The site on this target, a DUF4286 family protein from a Flavobacteriales bacterium, poses a mixed chemical problem. Its helical and strand surfaces set greasy side chains among polar and charged ones, so a partner has to cover the former without stranding the latter. The binder is an 80-residue minibinder. All structures and binding outcomes here are computed, not measured in a laboratory.

Target sequence: MIVYNVSCSVDKSIIKDWLKWIIENHIPEILSCSRFIEAKIYRVVSSKENDITYAIAYKCHNIKDLHHYQANFALDLQKKHLDKFGEKVFCFRTVLEEINIKK

Starting binder sequence: GKYRVENLRSPFGNIPDFSDLSDEELEEVAEIAAKLIEKQRKSFSAITLTFKGLKIKANYYVKKKGDEYVARILEAFLVN

The predicted pose of the binder on its target:
């Protein structure tokens, strides 16, 4: 399994609006057009600052499924996010391969 | 004004062949990307470039900072 992890540093002033939009609109739209089979969102547990970090983990079966999303849909979806929140949110992307713990 | 690219190490680090680029290599890629972005004259788009024999697509946006235009790379990935 492949996990496309998007870590977002979010300005505290927009947390409520950003979470509502991310959960109710953005994640569902990404899931509906892609080959991701699930998404999970996490808040990074940390002691401070103005910004809170969230991790959104999109799971798919293989790297080809991720490349399909990147090639066909990512640009438009990134534009929607940027248009709405600008530089009050900065995102960092990592690609993870799931390592089986249980045989 | 002048175009420059910032924040290249993170998005290019997701490409396995590029996970450990030197500062000099990042400056080289940044110059290539800046020229392509300048030619496109768009505040949000994608460019395709070749670096080290690999074809890369990069999604970016541009903002004006004083006398210059600064592009930030949102994501970069290999293409056919």
């Amino acid at each position: 399994m492949i996990v496309y992890n998007v870590s977002c540093s979010v300005d505290k002033s927009i947390i409520k609006d950003w979470l509502k939009w991310i959960i109710e609109n953005h994640i569902p739209e990404i899931l509906s057009c892609s080959r991701f089979i699930e998404a999970k969102i996490y808040r990074v547990v940390s002691s401070k600052e103005n910004d809170i970090t969230y991790a959104i983990a999109y799971k798919c079966h293989n790297i080809k499924d991720l490349h399909h999303y990147q090639a066909n849909f990512a640009l438009d979806l990134q534009k929607k996010h940027l248009d709405k929140f600008g530089e009050k949110v900065f995102c960092f992307r990592t690609v993870l391969e799931e390592i089986n713990i249980k045989k | 004004g002048k175009y420059r690219v910032e924040n290249l190490r993170s998005p290019f680090g997701n490409i396995p062949d590029f996970s450990d680029l030197s500062d000099e290599e990042l400056e080289e890629v940044a110059e290539i990307a800046a020229k392509l972005i300048e030619k496109q004259r768009k505040s949000f788009s994608a460019i395709t470039l070749t670096f080290k024999g690999l074809k890369i697509k990069a999604n970016y946006y541009v903002k004006k900072k004083g006398d210059e235009y600064v592009a930030r790379i949102l994501e970069a990935f290999l293409v056919n």

Each change is made in the binder, on the best design so far, and is dropped unless described as carried forward.

## Trial 1: Smaller and less aromatic

What does Y61K/R72V/L74A/F77S do to the binder's third and fourth strands?

Result: Predicted binding is greatly reduced, and no reliable complex emerges. The original side chains lie against target L82 and E87 (Y61), F90 (R72), Q78 (L74), and Q70 and A71 (F77). Removing so much packing surface together probably costs too much.

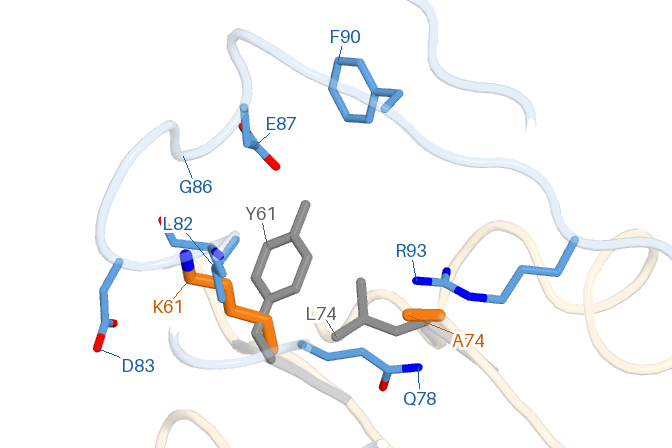
Y61K and L74A on the earlier design's pose near target Q78, L82 and E87, with old side chains gray, new ones orange and target residues blue. In every panel, a dashed line is a polar contact in that particular model; only those that persist from model to model count as bonds in the text.

## Trial 2: An acid and a leucine

How does S10E/A46L, in the first helix and second strand, fare?

Result: It is predicted to impair binding. Binder E10 keeps serine's contact with target F92 and adds a hydrogen bond to the target R93 backbone. However, L46 only grazes target L75, where alanine rested snugly, so leucine may fit poorly despite being greasier.

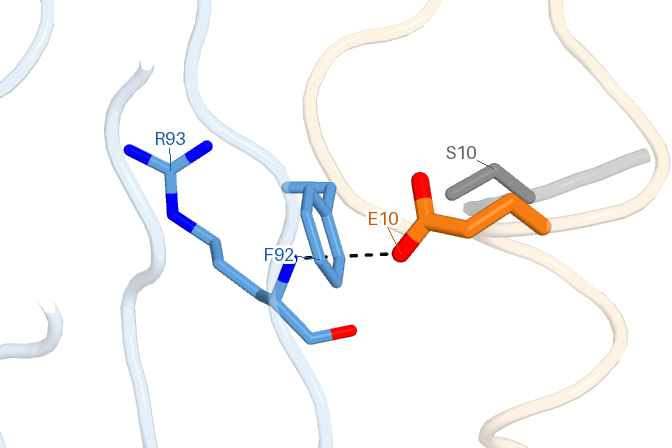
S10E beside target F92 and R93.

## Trial 3: Proline and strand substitutions

What follows from S10P/Y61R/L74I/F77Y?

Result: Predicted binding is reduced. Binder P10 leaves target F92, which P11 now touches. R61 forms a salt bridge to target E87 but gives up tyrosine's packing. I74 reaches target L82 while losing the backbone bond to R93, and Y77 bonds to the target Q70 backbone but leaves A71. Binder R72 also slips off target F90. The gains apparently do not repay the losses.

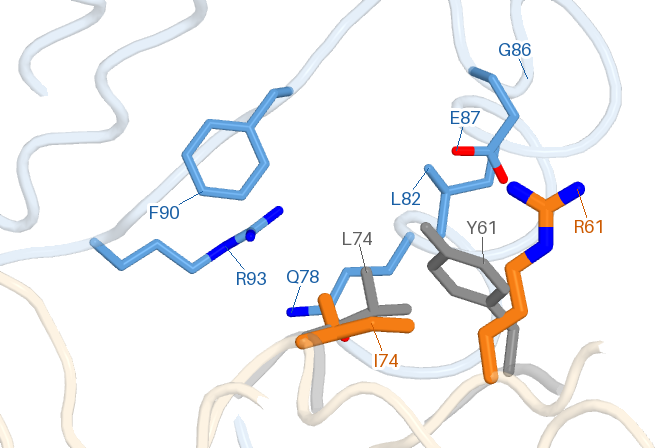
Y61R and L74I near target Q78, L82, E87 and R93.

## Trial 4: Across the sheet

What is the effect of F44H/N59D/R72Q/L74F?

Result: Predicted binding is sharply reduced, with no trustworthy placement of the binder. Binder F44 originally covers target L75, Q78, K79 and L82, while N59 hydrogen-bonds to target Q78. A more polar ring and a new charge may suit this helical face poorly, though the other changes could contribute.

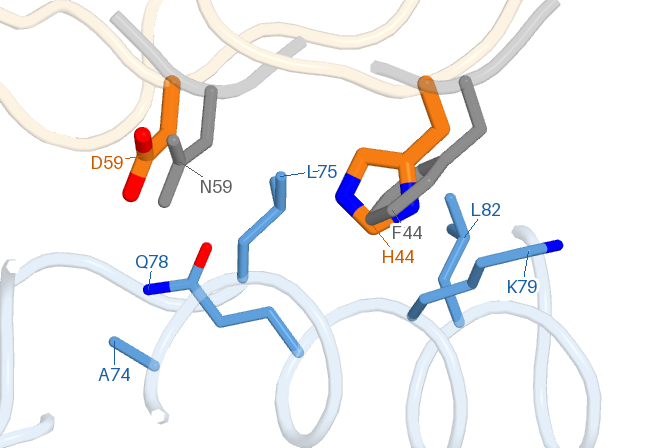
F44H and N59D near target L75, Q78, K79 and L82.

## Trial 5: Large rings

Where does S10W/N59V/R72W/E75Y lead?

Result: It is predicted to impair binding severely, leaving the docking uncertain. Binder E75 normally hydrogen-bonds to target Y4, Q70 and Q78. Tyrosine is unlikely to reproduce that network, valine cannot make N59's side-chain bond, and the tryptophans may add crowding.

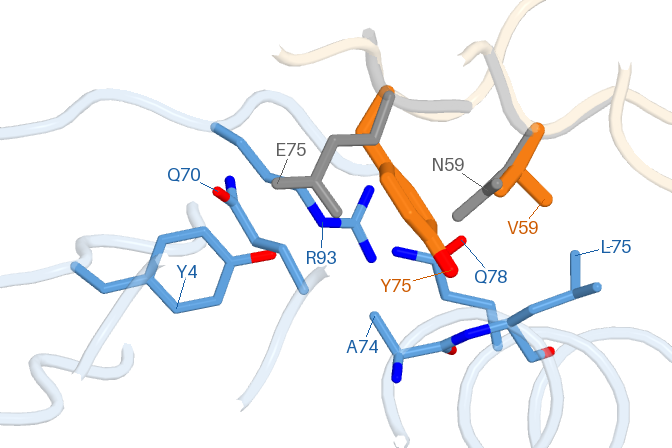
E75Y and N59V on the earlier design's pose, near target Y4, Q70 and Q78.

## Trial 6: New charges

What happens with S45D/N59R/E75R/F77N?

Result: Predicted binding is greatly reduced, and the model finds no convincing arrangement. Binder S45 hardly meets the target, but E75 sits against target R93. Arginine there would exchange a hydrogen-bond acceptor for a donor and bring like charges together, one plausible cause among several.

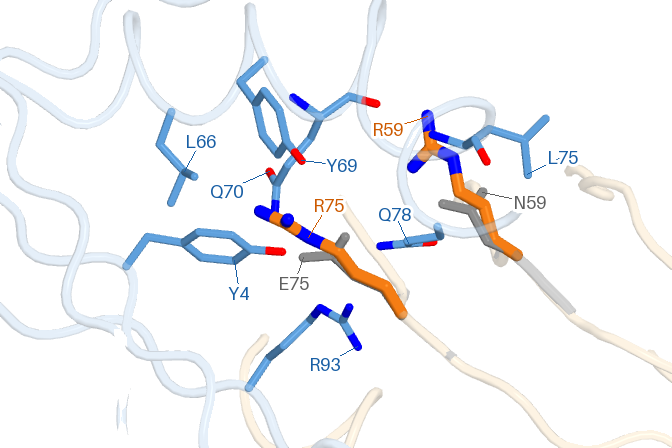
E75R and N59R on the earlier design's pose, near target Y4, Q70, Q78 and R93.

## Trial 7: More hydrophobic surface

How does the binder respond to N14R/A46W/R72M/E75L?

Result: The set is predicted to impair binding heavily, and no dependable pose remains. Leucine cannot supply E75's hydrogen bonds. Replacing binder N14 also risks its bond to the target R93 backbone, and tryptophan may overfill alanine's place against target L75.

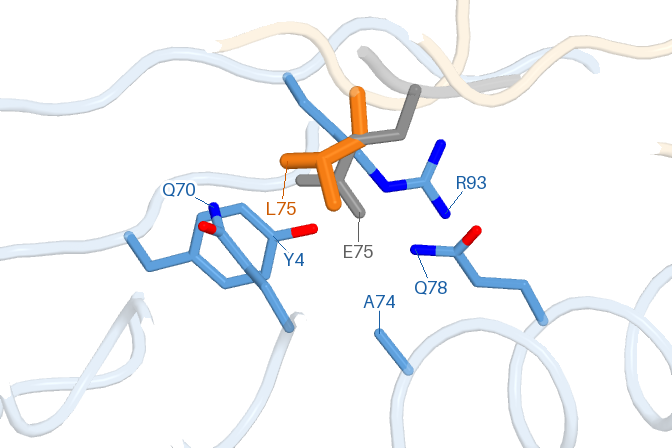
E75L near target Y4, Q70, Q78 and R93.

## Trial 8: Related side chains

What comes of F44H/N59Q/Y61F/E75D?

Result: Predicted binding is reduced by a wide margin, with the binder's position unresolved. F61 lacks the hydroxyl with which tyrosine bonds to target E87. Q59 is longer and D75 shorter than the residues that bond to target Q78. Reach may matter as much as chemical class, although F44H confounds that reading.

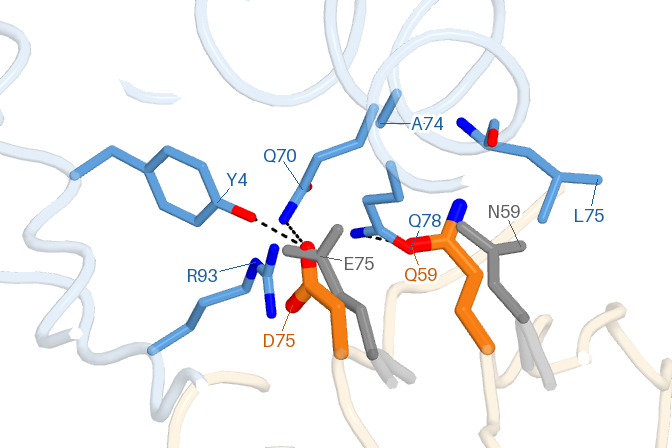
E75D and N59Q near target Y4, Q70, L75 and Q78.

## Trial 9: Longer neighbours

What does A46L/N59Q do in adjacent strands?

Result: Predicted binding is strongly reduced, and no credible complex forms. Both original residues rest on target L75, so enlarging them may crowd it. A46L accompanied a milder loss in trial 2, which casts suspicion on N59Q or the combination.

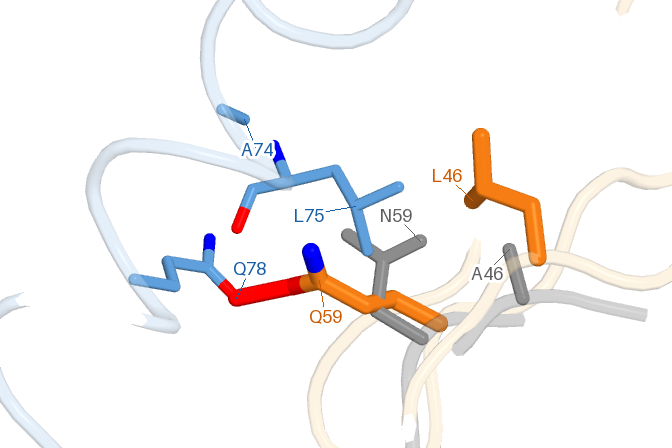
N59Q and A46L near target A74, L75 and Q78.

## Trial 10: Moving an aromatic

What is the outcome of F44E/R72W?

Result: It is predicted to impair binding greatly, leaving no firm pose. Glutamate puts a charge where binder F44 covered target L75 and L82. Any stacking of tryptophan on target F90, R72's former partner, apparently cannot compensate.

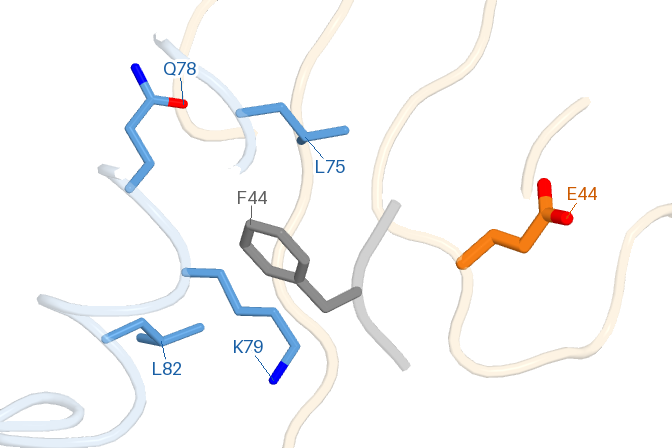
F44E on the earlier design's pose, near target L75, Q78, K79 and L82.

## Trial 11: Glutamine and arginine

How does S10Q/K63R, in the first helix and third strand, fare?

Result: Predicted binding is improved, and both changes are carried forward. Binder Q10 still lies against target F92 and adds a hydrogen bond to the target R93 backbone. R63 preserves lysine's packing and salt bridge with target E87. Glutamine's extra reach is an appealing explanation, but neither change is tested alone.

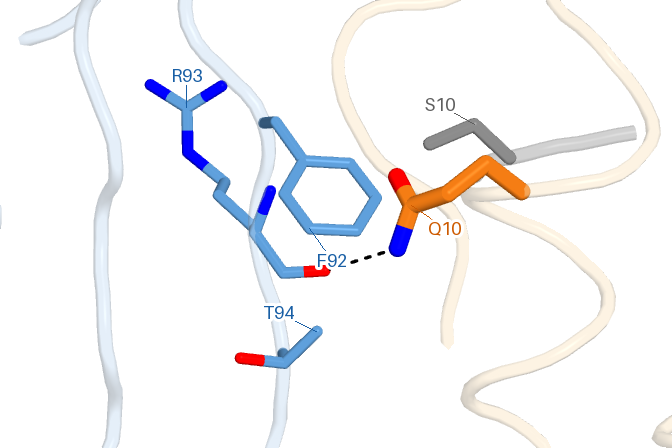
S10Q beside target F92, R93 and T94.

## Trial 12: Trimming side chains

What follows from V5A/S45G, in the first and second strands?

Result: Predicted binding is greatly reduced against the best design so far. Binder position 5 has no lasting target contact before or after, and position 45 still just brushes target L75. Binder L74 even gains packing on target Q78. The contacts do not explain the loss.

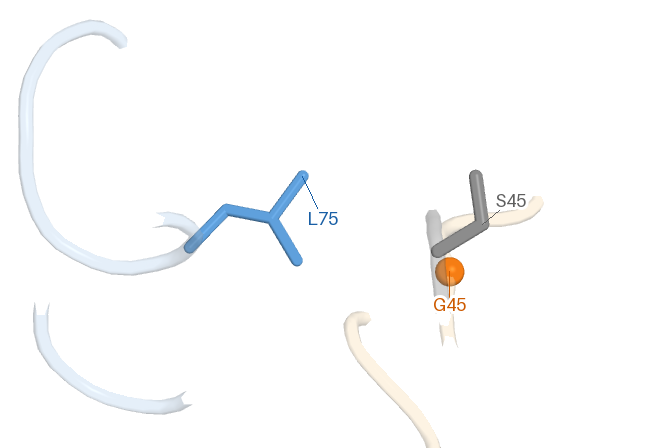
S45G near target L75.

## Trial 13: Added positive charge

What does Q10K/E27K/T50R/L78I bring?

Result: It is predicted to impair binding. Binder K10 stays on target F92 but lacks glutamine's bond to the R93 backbone. The other changed positions make no stable target contact. Elsewhere, binder R63 loses target E87 and binder F77 leaves target A71, so the cost may be spread across the interface.

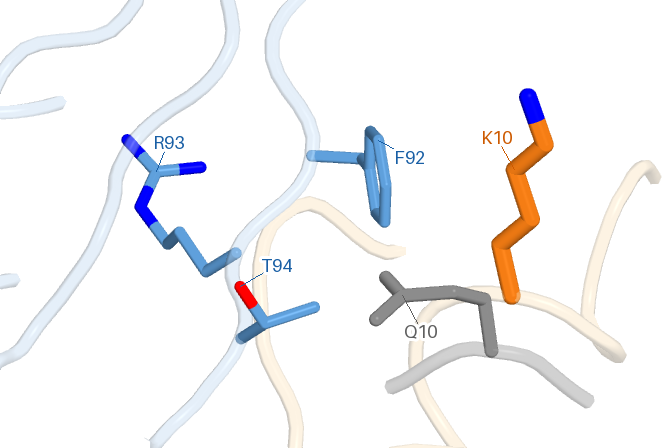
Q10K beside target F92, R93 and T94.

## Trial 14: Around the interface

What happens with G13S/S45G/I47V/A58L?

Result: Predicted binding is improved, and the whole set is carried forward. Binder G45 skims target L75 as serine did, and the other changed positions stay out of steady contact. Binder N14 newly packs against target V95, suggesting an indirect adjustment of fit. Since S45G is tolerated here, V5A becomes the likelier cause of the loss in trial 12.

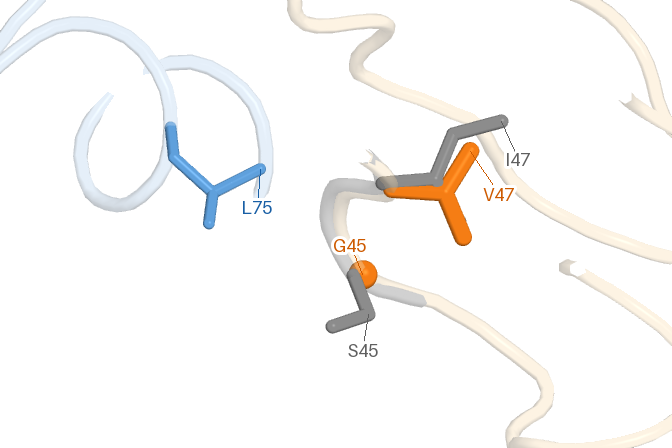
S45G and I47V near target L75.

## Trial 15: Valine and asparagine

What is the effect of Q10V/F77N?

Result: Predicted binding is sharply reduced. Binder V10 touches target F92 without the bond to R93, while N77 keeps target Q70 but loses A71. Binder F44 also leaves target Q78. New bonds from binder N14 and K57, to the target V95 and Q70 backbones respectively, seem insufficient compensation.

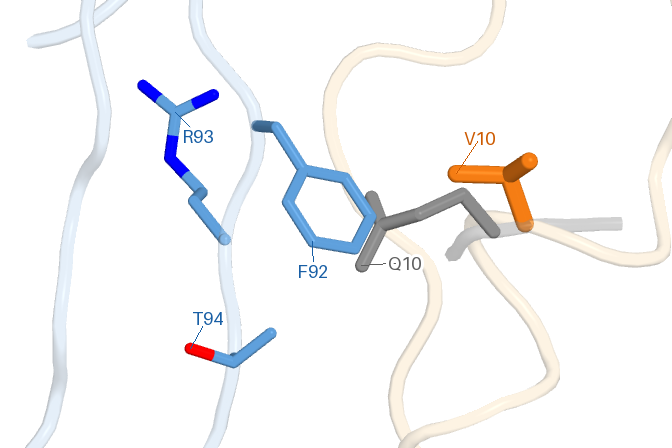
Q10V beside target F92, R93 and T94.

## Trial 16: A pair of threonines

Where does R63T/F77T lead?

Result: The pair is predicted to impair binding severely, with no reliable docking. Threonine cannot form binder R63's salt bridge to target E87, and offers much less surface than F77 to target Q70 and A71. Either loss could matter.

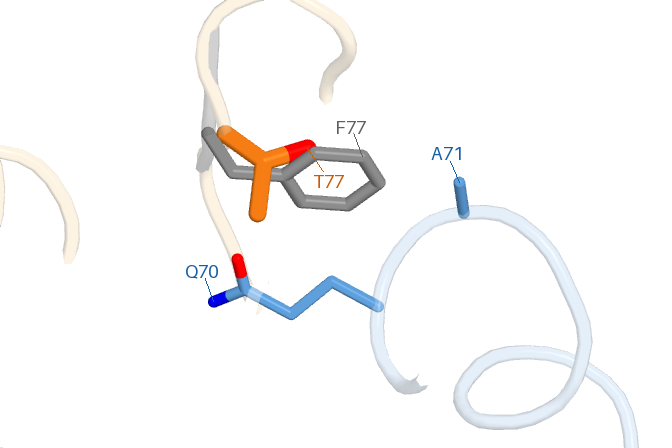
F77T on the earlier design's pose, near target Q70 and A71.

## Trial 17: A base and an acid

How does Q10K/F44E fare?

Result: Predicted binding is greatly reduced. Binder K10 again lacks the bond to target R93. Of phenylalanine's partners, E44 retains only target K79, and it sits near the like-charged target D83. Binder A46, R72 and F77 lose packing too, despite gains at N14 and L74. Lost hydrophobic cover and repulsion plausibly both contribute.

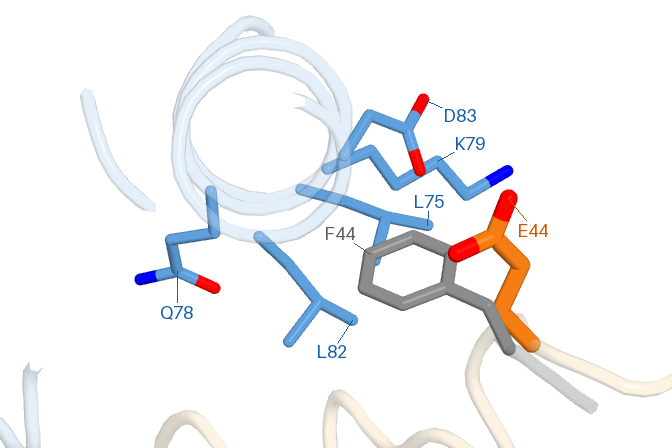
F44E near target L75, K79, L82 and D83.

## Trial 18: Helix and sheet together

What comes of N14T/F44Y/G45I/Y61R?

Result: Predicted binding is reduced drastically, and the binder's placement becomes uncertain. Threonine may not reach target R93 and V95 as N14 does. Y44 adds a hydroxyl near greasy surface, I45 adds bulk, and R61 removes the ring against target L82. No single change can be blamed.

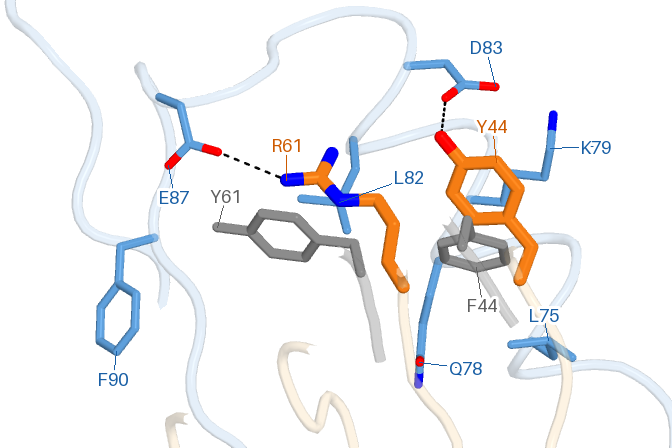
F44Y and Y61R near target L75, K79, L82 and E87.

## What this target wants

The best design overall comes from trial 14 and carries S10Q/G13S/S45G/I47V/A58L/K63R. Its predicted binding is greatly improved over the start, and its interface is modelled with confidence.

Final binder sequence: GKYRVENLRQPFSNIPDFSDLSDEELEEVAEIAAKLIEKQRKSFGAVTLTFKGLKIKLNYYVRKKGDEYVARILEAFLVN

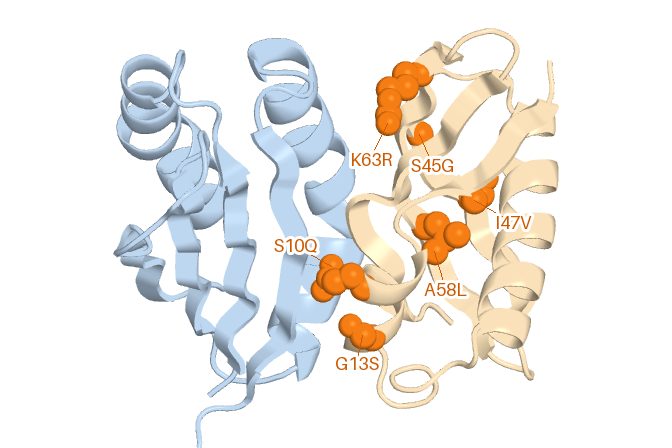
The whole final complex, with the target pale blue, the binder pale orange and side chains that differ from the start as orange spheres.

The predictions favor keeping the binder's aromatic cover: F44 over target L75, Q78, K79 and L82, Y61 against target L82 and E87, and F77 on target Q70 and A71. Small binder A46 suits target L75, and binder R72 lies on target F90.

They also favor polar groups with the right reach. Binder E75 bonds to target Y4, Q70 and Q78, and binder N59 to target Q78. Binder Q10, N14 and the L74 backbone all bond to target R93, with Q10 also packing on target F92 and N14 on target V95. A long basic side chain at binder 63 pairs with target E87.

The predictions disfavor an acid at binder 44, extra bulk at 46 or 59, small polar residues at 77, and replacing E75 or shrinking V5. These preferences are inferred from combined changes, so each is less certain than the overall pattern of preserving the packed sheet and adjusting around it.